# Side-chain swaps in a nanobody against a Tsi6 domain-containing protein

The target was a Tsi6 domain-containing protein from Agarivorans.

Target sequence: MNYSKLSASSGLALVEFSKKNISSIEEAIYDSILAQLTFISDEAKQGRNPRTSLPKGKTFTYGVLASRNFASPEELKLKGLLDEVTSHLYPEDYQ

Starting nanobody, numbered sequentially along the chain: DVQLQASGGGSVQAGGSLRLSCVASQNTFTFLVVGWYRQVPGSQRERVALIVLTELIYAGSVEGRFTISRDNAKNSIYLQMNNLKPEDSAVYYCRAINGNVYWGQGTQVTVSS

Modelled complex:
Amino acid sequence: MNYSKLSASSGLALVEFSKKNISSIEEAIYDSILAQLTFISDEAKQGRNPRTSLPKGKTFTYGVLASRNFASPEELKLKGLLDEVTSHLYPEDYQ
Amino acid sequence: DVQLQASGGGSVQAGGSLRLSCVASQNTFTFLVVGWYRQVPGSQRERVALIVLTELIYAGSVEGRFTISRDNAKNSIYLQMNNLKPEDSAVYYCRAINGNVYWGQGTQVTVSS
């Protein structure tokens, strides 16, 4: 896992998501994605794998939340930032 | 569990200033996103000012008048509100995120003309 790339991609997603007005996406969905991004960013900055730092039985859901709720061109750009995070979080799935 | 206590609201005349404070029950250096939101009854809660990592983000309606800051040694987040307008009247909430989302209790700001 490249922790530098994971930290950079999750930090960028966090900033861009925080700029978005929450009026078009349900607040709970938006907050869940922000919470997951802050967790991933903090763990990556400490050189820890966010996947193994999760409580037993927990998984990241930001990808499913975005897939189900993002549709506008601006929202799809934000989803692209999450896809970049995923590529560094699950590098085995991207080779 | 983290608790946020917001204070500093009150009544002022237009053109006046207020300083809001939000004190966390734990140190705040792990909160990568902190900020202030406001809500008028019957409306959606709106973003006022955020600190995201090192970046400051303001709503257009408050830019140049409001300043967000944080003091991790005091576990505190601040909002300096200058040149207040009646349109700034709302309940103000602080929020902090560290893998979980935490909201403070609201503090009322009332600006009379």
């Amino acid at each position: 896992m490249n922790y530098s790339k994971l930290s950079a991609s999750s930090g960028l997603a966090l900033v861009e998501f925080s700029k978005k007005n929450i009026s078009s996406i349900e607040e709970a969905i938006y907050d869940s994605i922000l919470a997951q991004l802050t967790f991933i960013s903090d763990e990556a900055k400490q050189g820890r794998n966010p996947r193994t730092s999760l409580p037993k039985g927990k998984t990241f859901t930001y990808g499913v939340l975005a897939s189900r709720n993002f549709a506008s061109p601006e929202e799809l750009k934000l989803k692209g930032l999450l896809d970049e995070v995923t590529s560094h979080l699950y590098p085995e799935d991207y080779q | 569990d983290v608790q946020l206590q917001a204070s500093g609201g009150g009544s002022v005349q237009a053109g006046g200033s207020l300083r809001l404070s939000c004190v966390a029950s734990q140190n705040t250096f792990t909160f990568l996103v902190v900020g202030w939101y406001r809500q008028v009854p019957g409306s959606q809660r709106e973003r006022v000012a955020l600190i995201v990592l090192t970046e400051l983000i303001y709503a257009g309606s408050v830019e140049g008048r409001f300043t967000i800051s944080r003091d991790n040694a005091k576990n505190s987040i601040y909002l300096q509100m200058n040149n207040l307008k009646p349109e700034d009247s709302a309940v103000y909430y602080c929020r902090a995120i560290n893998g979980n989302v935490y909201w403070g209790q609201g503090t009322q700001v009332t600006v009379s003309s």

All structures and binding effects described here were computed, and none was measured in a laboratory.

## Step 1: V52F

The binder's Val52, in CDR2, rested against target Leu14 and Val15. V52F was predicted to reduce affinity sharply relative to the incumbent, the best design so far. No reliable complex emerged, perhaps because the ring could not fit so close to the target helix.

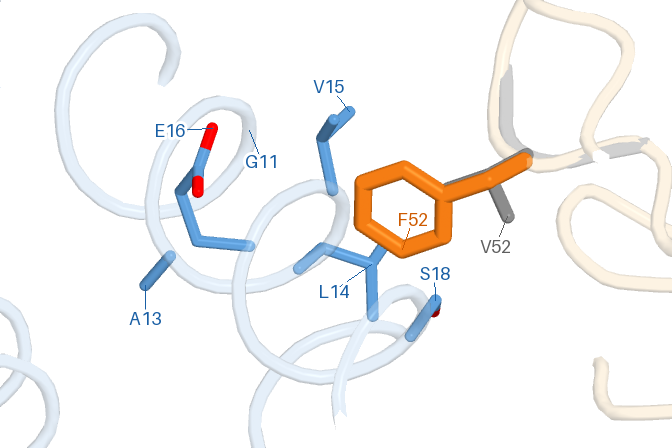
V52F overlaid on the earlier pose, with the old side chain gray, the new one orange, and target residues including Leu14 and Val15 blue. Here and below, any dashes link polar atoms that lie close in one sampled model; the text goes by what most predictions agree on, which may be fewer bonds.

## Step 2: G99E

Gly99, in CDR3, hydrogen-bonded through its backbone to target Thr38. The computed verdict on G99E was a loss. Glutamate reached target Phe39 but gave up the hydrogen bond, probably a poor trade for a charge with no partner.

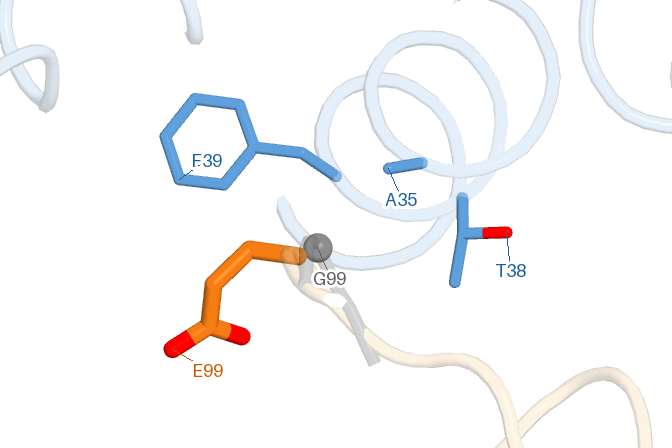
G99E beside target Ala35, Thr38 and Phe39.

## Step 3: L32P

Leu32, in CDR1, lay against target Thr38, Ser41 and Asp42. With L32P, the binder was expected to rank alongside the incumbent, which stayed. Proline kept only Thr38, suggesting that the other contacts contributed little.

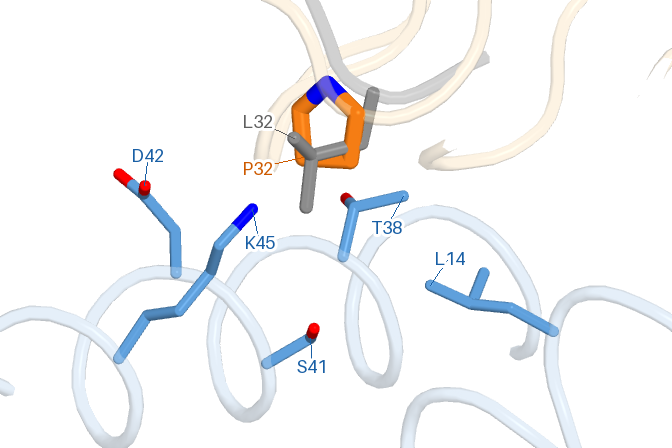
L32P near target Thr38, Ser41 and Asp42.

## Step 4: G99W

This swap put tryptophan in place of the glycine whose backbone bonded to target Thr38. G99W reduced predicted affinity. The indole met target Gln36, Phe39, Leu54, Pro55, Lys58 and Phe60, but the Thr38 bond disappeared, as did the hold of binder Arg47 on target Lys19. Accommodating the ring apparently shifted the binder.

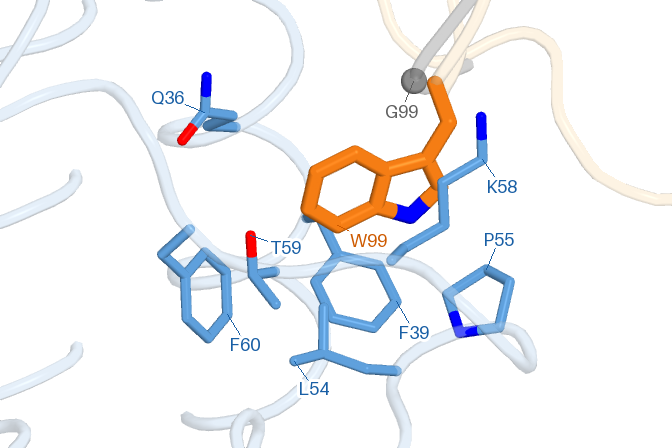
G99W near target Gln36, Phe39 and Phe60, with the old binder overlaid on the new pose.

## Step 5: T30R

Thr30, in CDR1, had no lasting contact with the target. The computed verdict on T30R was a gain, and it became the incumbent. The long, cationic arginine formed a salt bridge with target Asp42, which seemingly outweighed repulsion from nearby target Arg48.

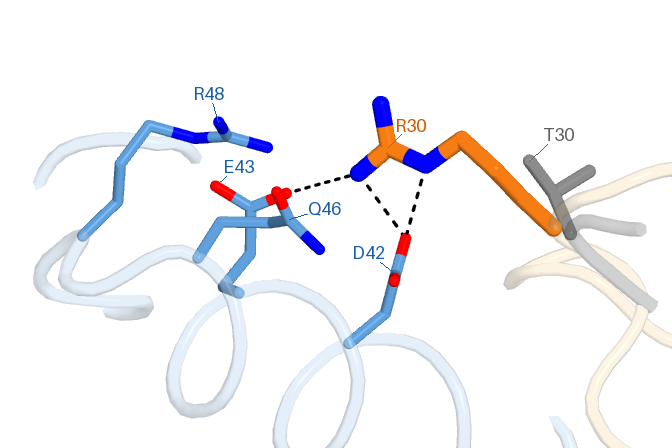
T30R near target Asp42 and Arg48.

## Step 6: I97Y

Ile97, in CDR3, nestled against target Leu34, Ala35 and Thr38. With I97Y, the binder was predicted to rank far below the incumbent. Its placement became uncertain; a patch suited to a compact, branched side chain probably lacked room for a phenol.

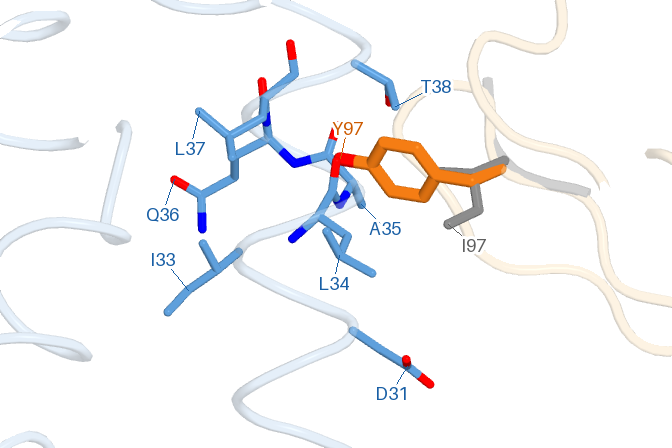
I97Y overlaid on the earlier pose, near target Leu34, Ala35 and Thr38.

## Step 7: R30W and V52R

Binder Arg30 paired with target Asp42, while Val52 touched target Leu14, Val15 and Ser18. Together, R30W and V52R greatly reduced predicted affinity, leaving no dependable pose. One swap removed a salt-bridging group and the other put a bulky charge against hydrocarbon, so either could have been responsible.

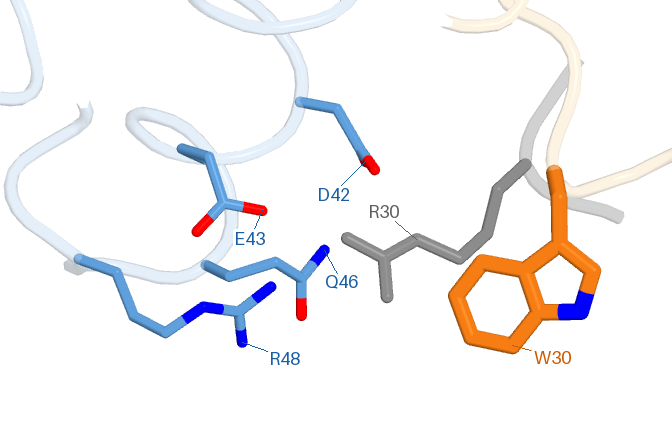
R30W overlaid on the earlier pose, near target Asp42 and Arg48.

## Step 8: V33Y

Val33, in CDR1, touched target Leu14. The modelled verdict on V33Y was a gain, and it joined Arg30 in the incumbent. Tyrosine lay against target Ser18 and Leu34, plausibly filling space between two helices that valine could not span.

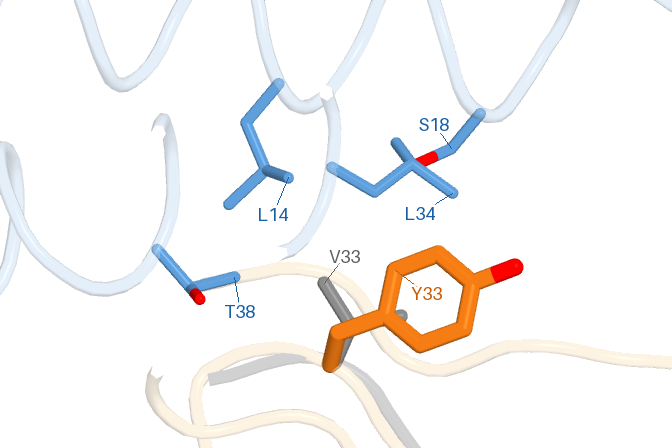
V33Y among target Leu14, Ser18 and Leu34.

## Step 9: E55Q

Glu55, in CDR2, rested on target Val15. With E55Q, the binder was expected to rank below the incumbent. Glutamine kept that contact, so packing did not explain the loss. Charge might have, since Glu55 had formed a salt bridge with target Lys19 in the starting design.

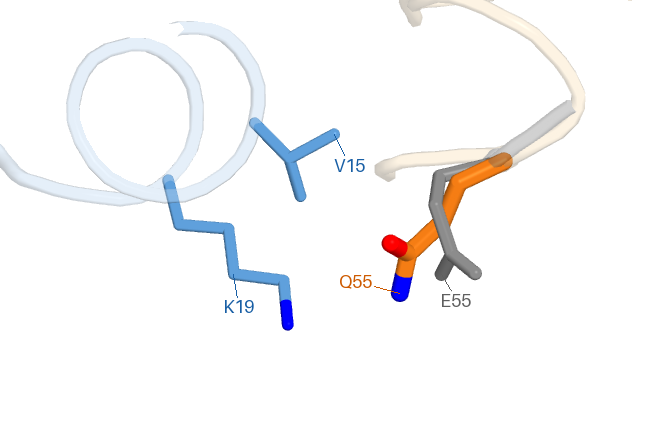
E55Q near target Val15 and Lys19.

## Step 10: L53W

Leu53, in CDR2, sat against target Gly11. L53W was predicted to reduce affinity severely. Tryptophan kept Gly11 and added target Ser41 and Lys45, so the contacts offered no clear explanation, although its bulk may have strained the fit.

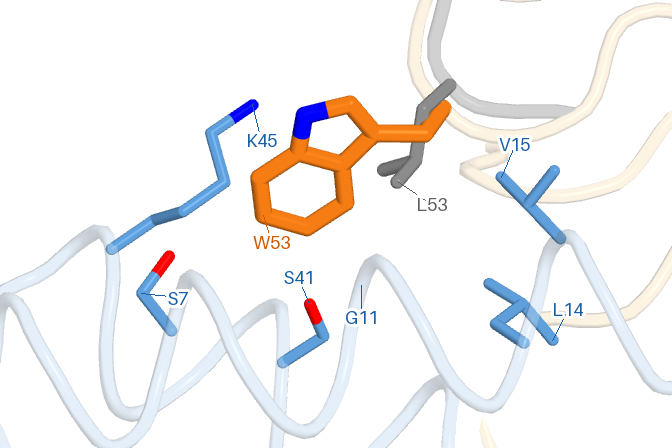
L53W near target Gly11, Ser41 and Lys45.

## Step 11: N98G

Asn98, in CDR3, only grazed target Thr38. The computed verdict on N98G was a heavy loss. Glycine still brushed Thr38, but the neighbouring binder Gly99 lost its hydrogen bond to that residue. Two consecutive glycines may have left the loop too flexible.

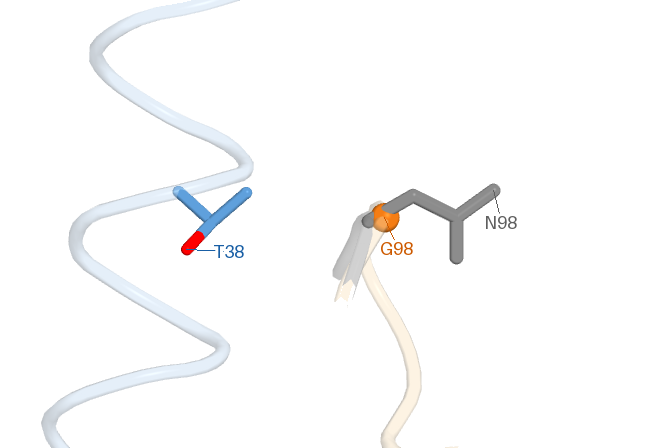
N98G beside target Thr38.

## Step 12: Y33G

The binder's Tyr33 spanned target Ser18 and Leu34. With Y33G, the binder was predicted to fall far below the incumbent. No trustworthy pose remained, presumably because deleting the side chain left a void between the partners.

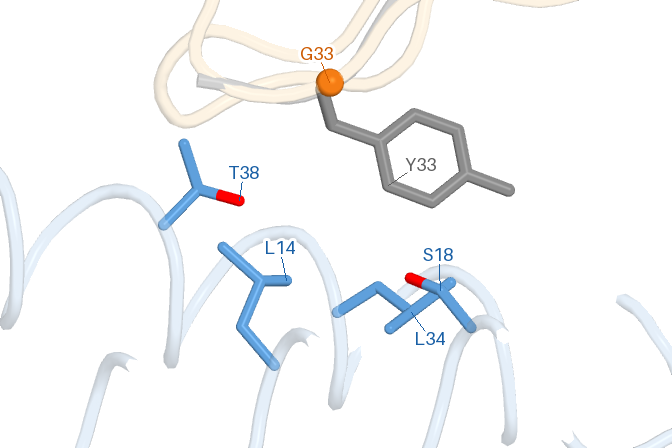
Y33G with target Leu14, Ser18 and Leu34.

## Step 13: L32V and V101N

Binder Leu32 touched target Thr38, Ser41 and Asp42, and Val101 in CDR3 touched target Asp31. L32V with V101N was neutral for predicted affinity and was not retained. Valine kept only Thr38, asparagine hydrogen-bonded to the Asp31 backbone, and binder Tyr33 lost target Ser18. These changes may have cancelled, or each mattered little.

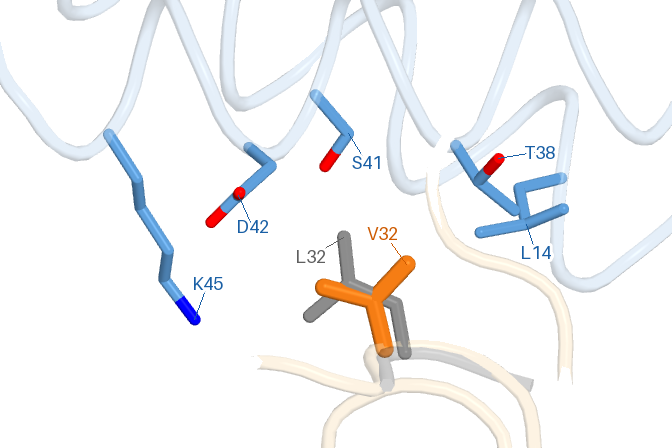
L32V near target Thr38, Ser41 and Asp42.

## Step 14: Y33M

This swap put methionine in place of the ring lying on target Ser18 and Leu34. The modelled verdict on Y33M was a loss. Methionine held Leu34 alone, suggesting that a slender chain filled the space less fully.

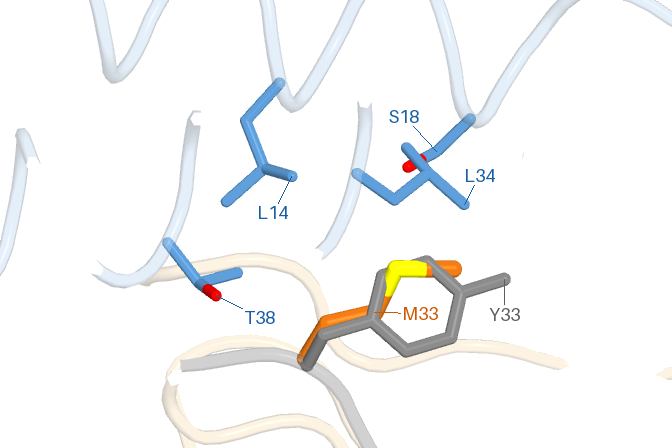
Y33M near target Ser18 and Leu34.

## Step 15: R95K and N98L

In CDR3, Arg95 formed a salt bridge with target Asp31, and Asn98 skimmed target Thr38. With R95K and N98L, the binder was predicted to rank above the incumbent, and both were carried forward. Lysine preserved the bridge, while leucine settled against target Thr38 and Asp42. The added packing was a plausible cause, but neither swap was tested alone.

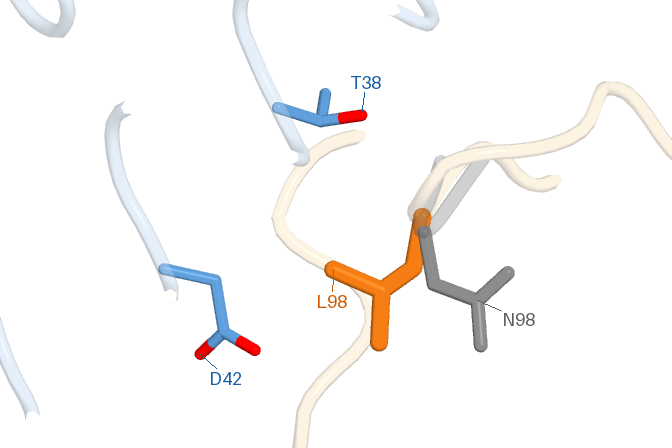
N98L beside target Thr38 and Asp42.

## Step 16: Y33S

Binder Tyr33 still contacted target Ser18 and Leu34. Y33S was predicted to reduce affinity drastically, and the complex could not be placed with confidence. Serine offered a hydroxyl but little volume, consistent with a need for the ring's size.

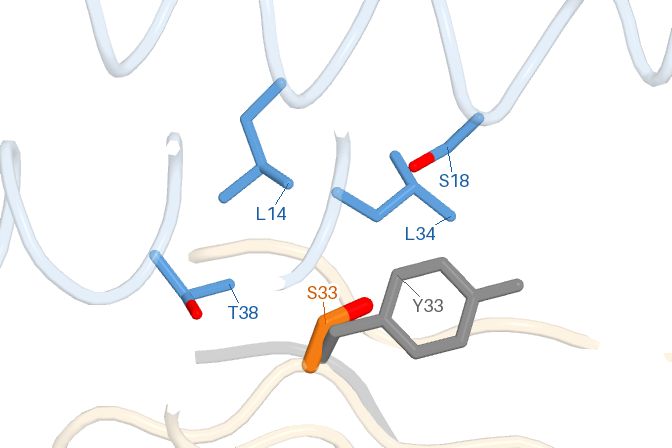
Y33S overlaid on the earlier pose, near target Ser18 and Leu34.

## Step 17: L32R and V52H

Binder Leu32 lay on target Thr38, Ser41 and Asp42, and Val52 on target Leu14, Val15 and Ser18. The computed verdict on L32R with V52H was a large loss, with no credible pose. Crowding at position 52 would fit all three larger residues tried there, though arginine at 32 could also have contributed.

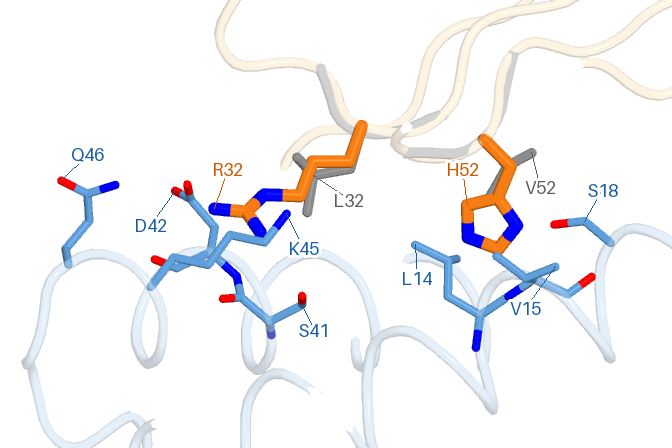
V52H and L32R overlaid on the earlier pose, near target Leu14, Val15, Ser41 and Asp42.

## Step 18: G99A

The backbone of binder Gly99 remained bonded to target Thr38. With G99A, the binder was expected to rank level with the incumbent, which was kept. Alanine preserved the bond and touched target Phe39. A methyl group apparently fitted where glutamate and tryptophan had disturbed the backbone contact.

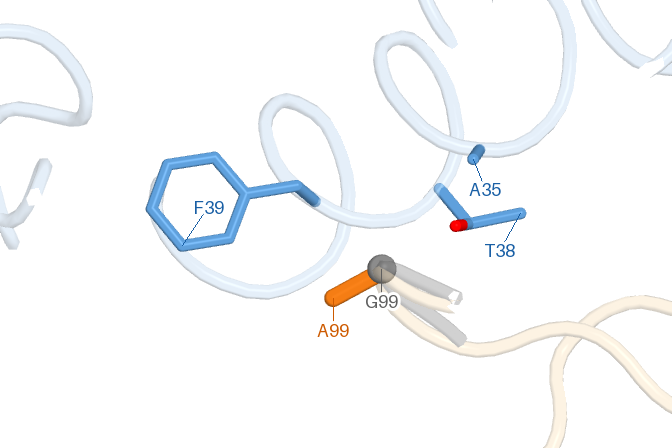
G99A beside target Thr38 and Phe39.

## Step 19: L53Q and N100Q

Binder Leu53 touched target Gly11 and Leu14, while Asn100 in CDR3 brushed target Ala35. L53Q with N100Q left predicted affinity about the same, and the incumbent stood. Gln53 hydrogen-bonded to the Gly11 backbone and target Lys45, while Gln100 stayed marginal. Binder Leu32 also reached target Leu14, and binder Glu55 regained its bridge to target Lys19. The new contacts may merely have offset the lost leucine packing.

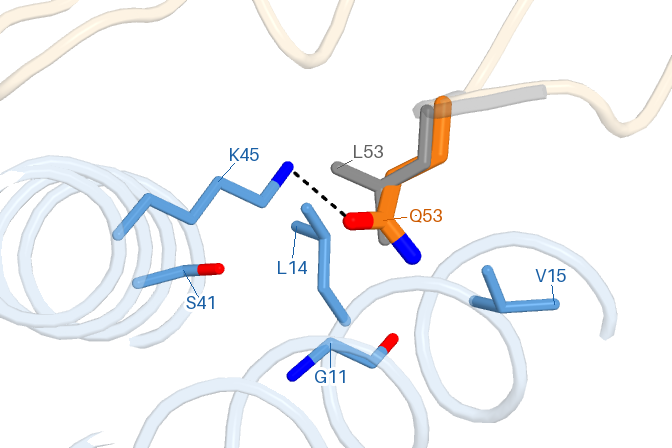
L53Q near target Gly11, Leu14 and Lys45.

## The resulting design

The best design carried T30R, V33Y, R95K and N98L. It was predicted to bind far better than the starting nanobody, with a confidently modelled interface.

Final sequence: DVQLQASGGGSVQAGGSLRLSCVASQNTFRFLYVGWYRQVPGSQRERVALIVLTELIYAGSVEGRFTISRDNAKNSIYLQMNNLKPEDSAVYYCKAILGNVYWGQGTQVTVSS

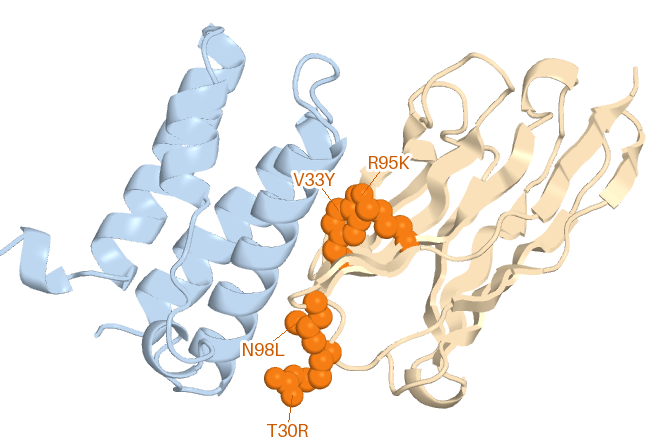
The final complex, with the target pale blue, the binder pale orange, and side chains that differ from the start as orange spheres.

## What this target wants from a binder

The predictions favored a close fit to the target's helices, built on compact hydrophobic binder residues: Val52 on Leu14, Val15 and Ser18, and Ile97 on Leu34, Ala35 and Thr38. Binder position 33 wanted bulk, with tyrosine across target Ser18 and Leu34 the best option tried. Binder Arg47 and Ile57 also held target Ser18 and Lys19, but were never varied.

The predictions also favored complementary charges: arginine at binder position 30 for target Asp42, lysine or arginine at 95 for target Asp31, and glutamate over glutamine at 55, near target Lys19. In CDR3, glycine or alanine at 99 preserved the backbone bond to target Thr38, and leucine at 98 was favored in combination with Lys95. Binder position 32 tolerated proline and, in a paired swap, valine.

By these predictions, the things to avoid were large rings at binder positions 52, 53, 97 and 99, glutamate at 99, glycine at 98, and very small residues at 33. Extra contacts did not by themselves improve predicted binding, particularly when they cost an existing hydrogen bond.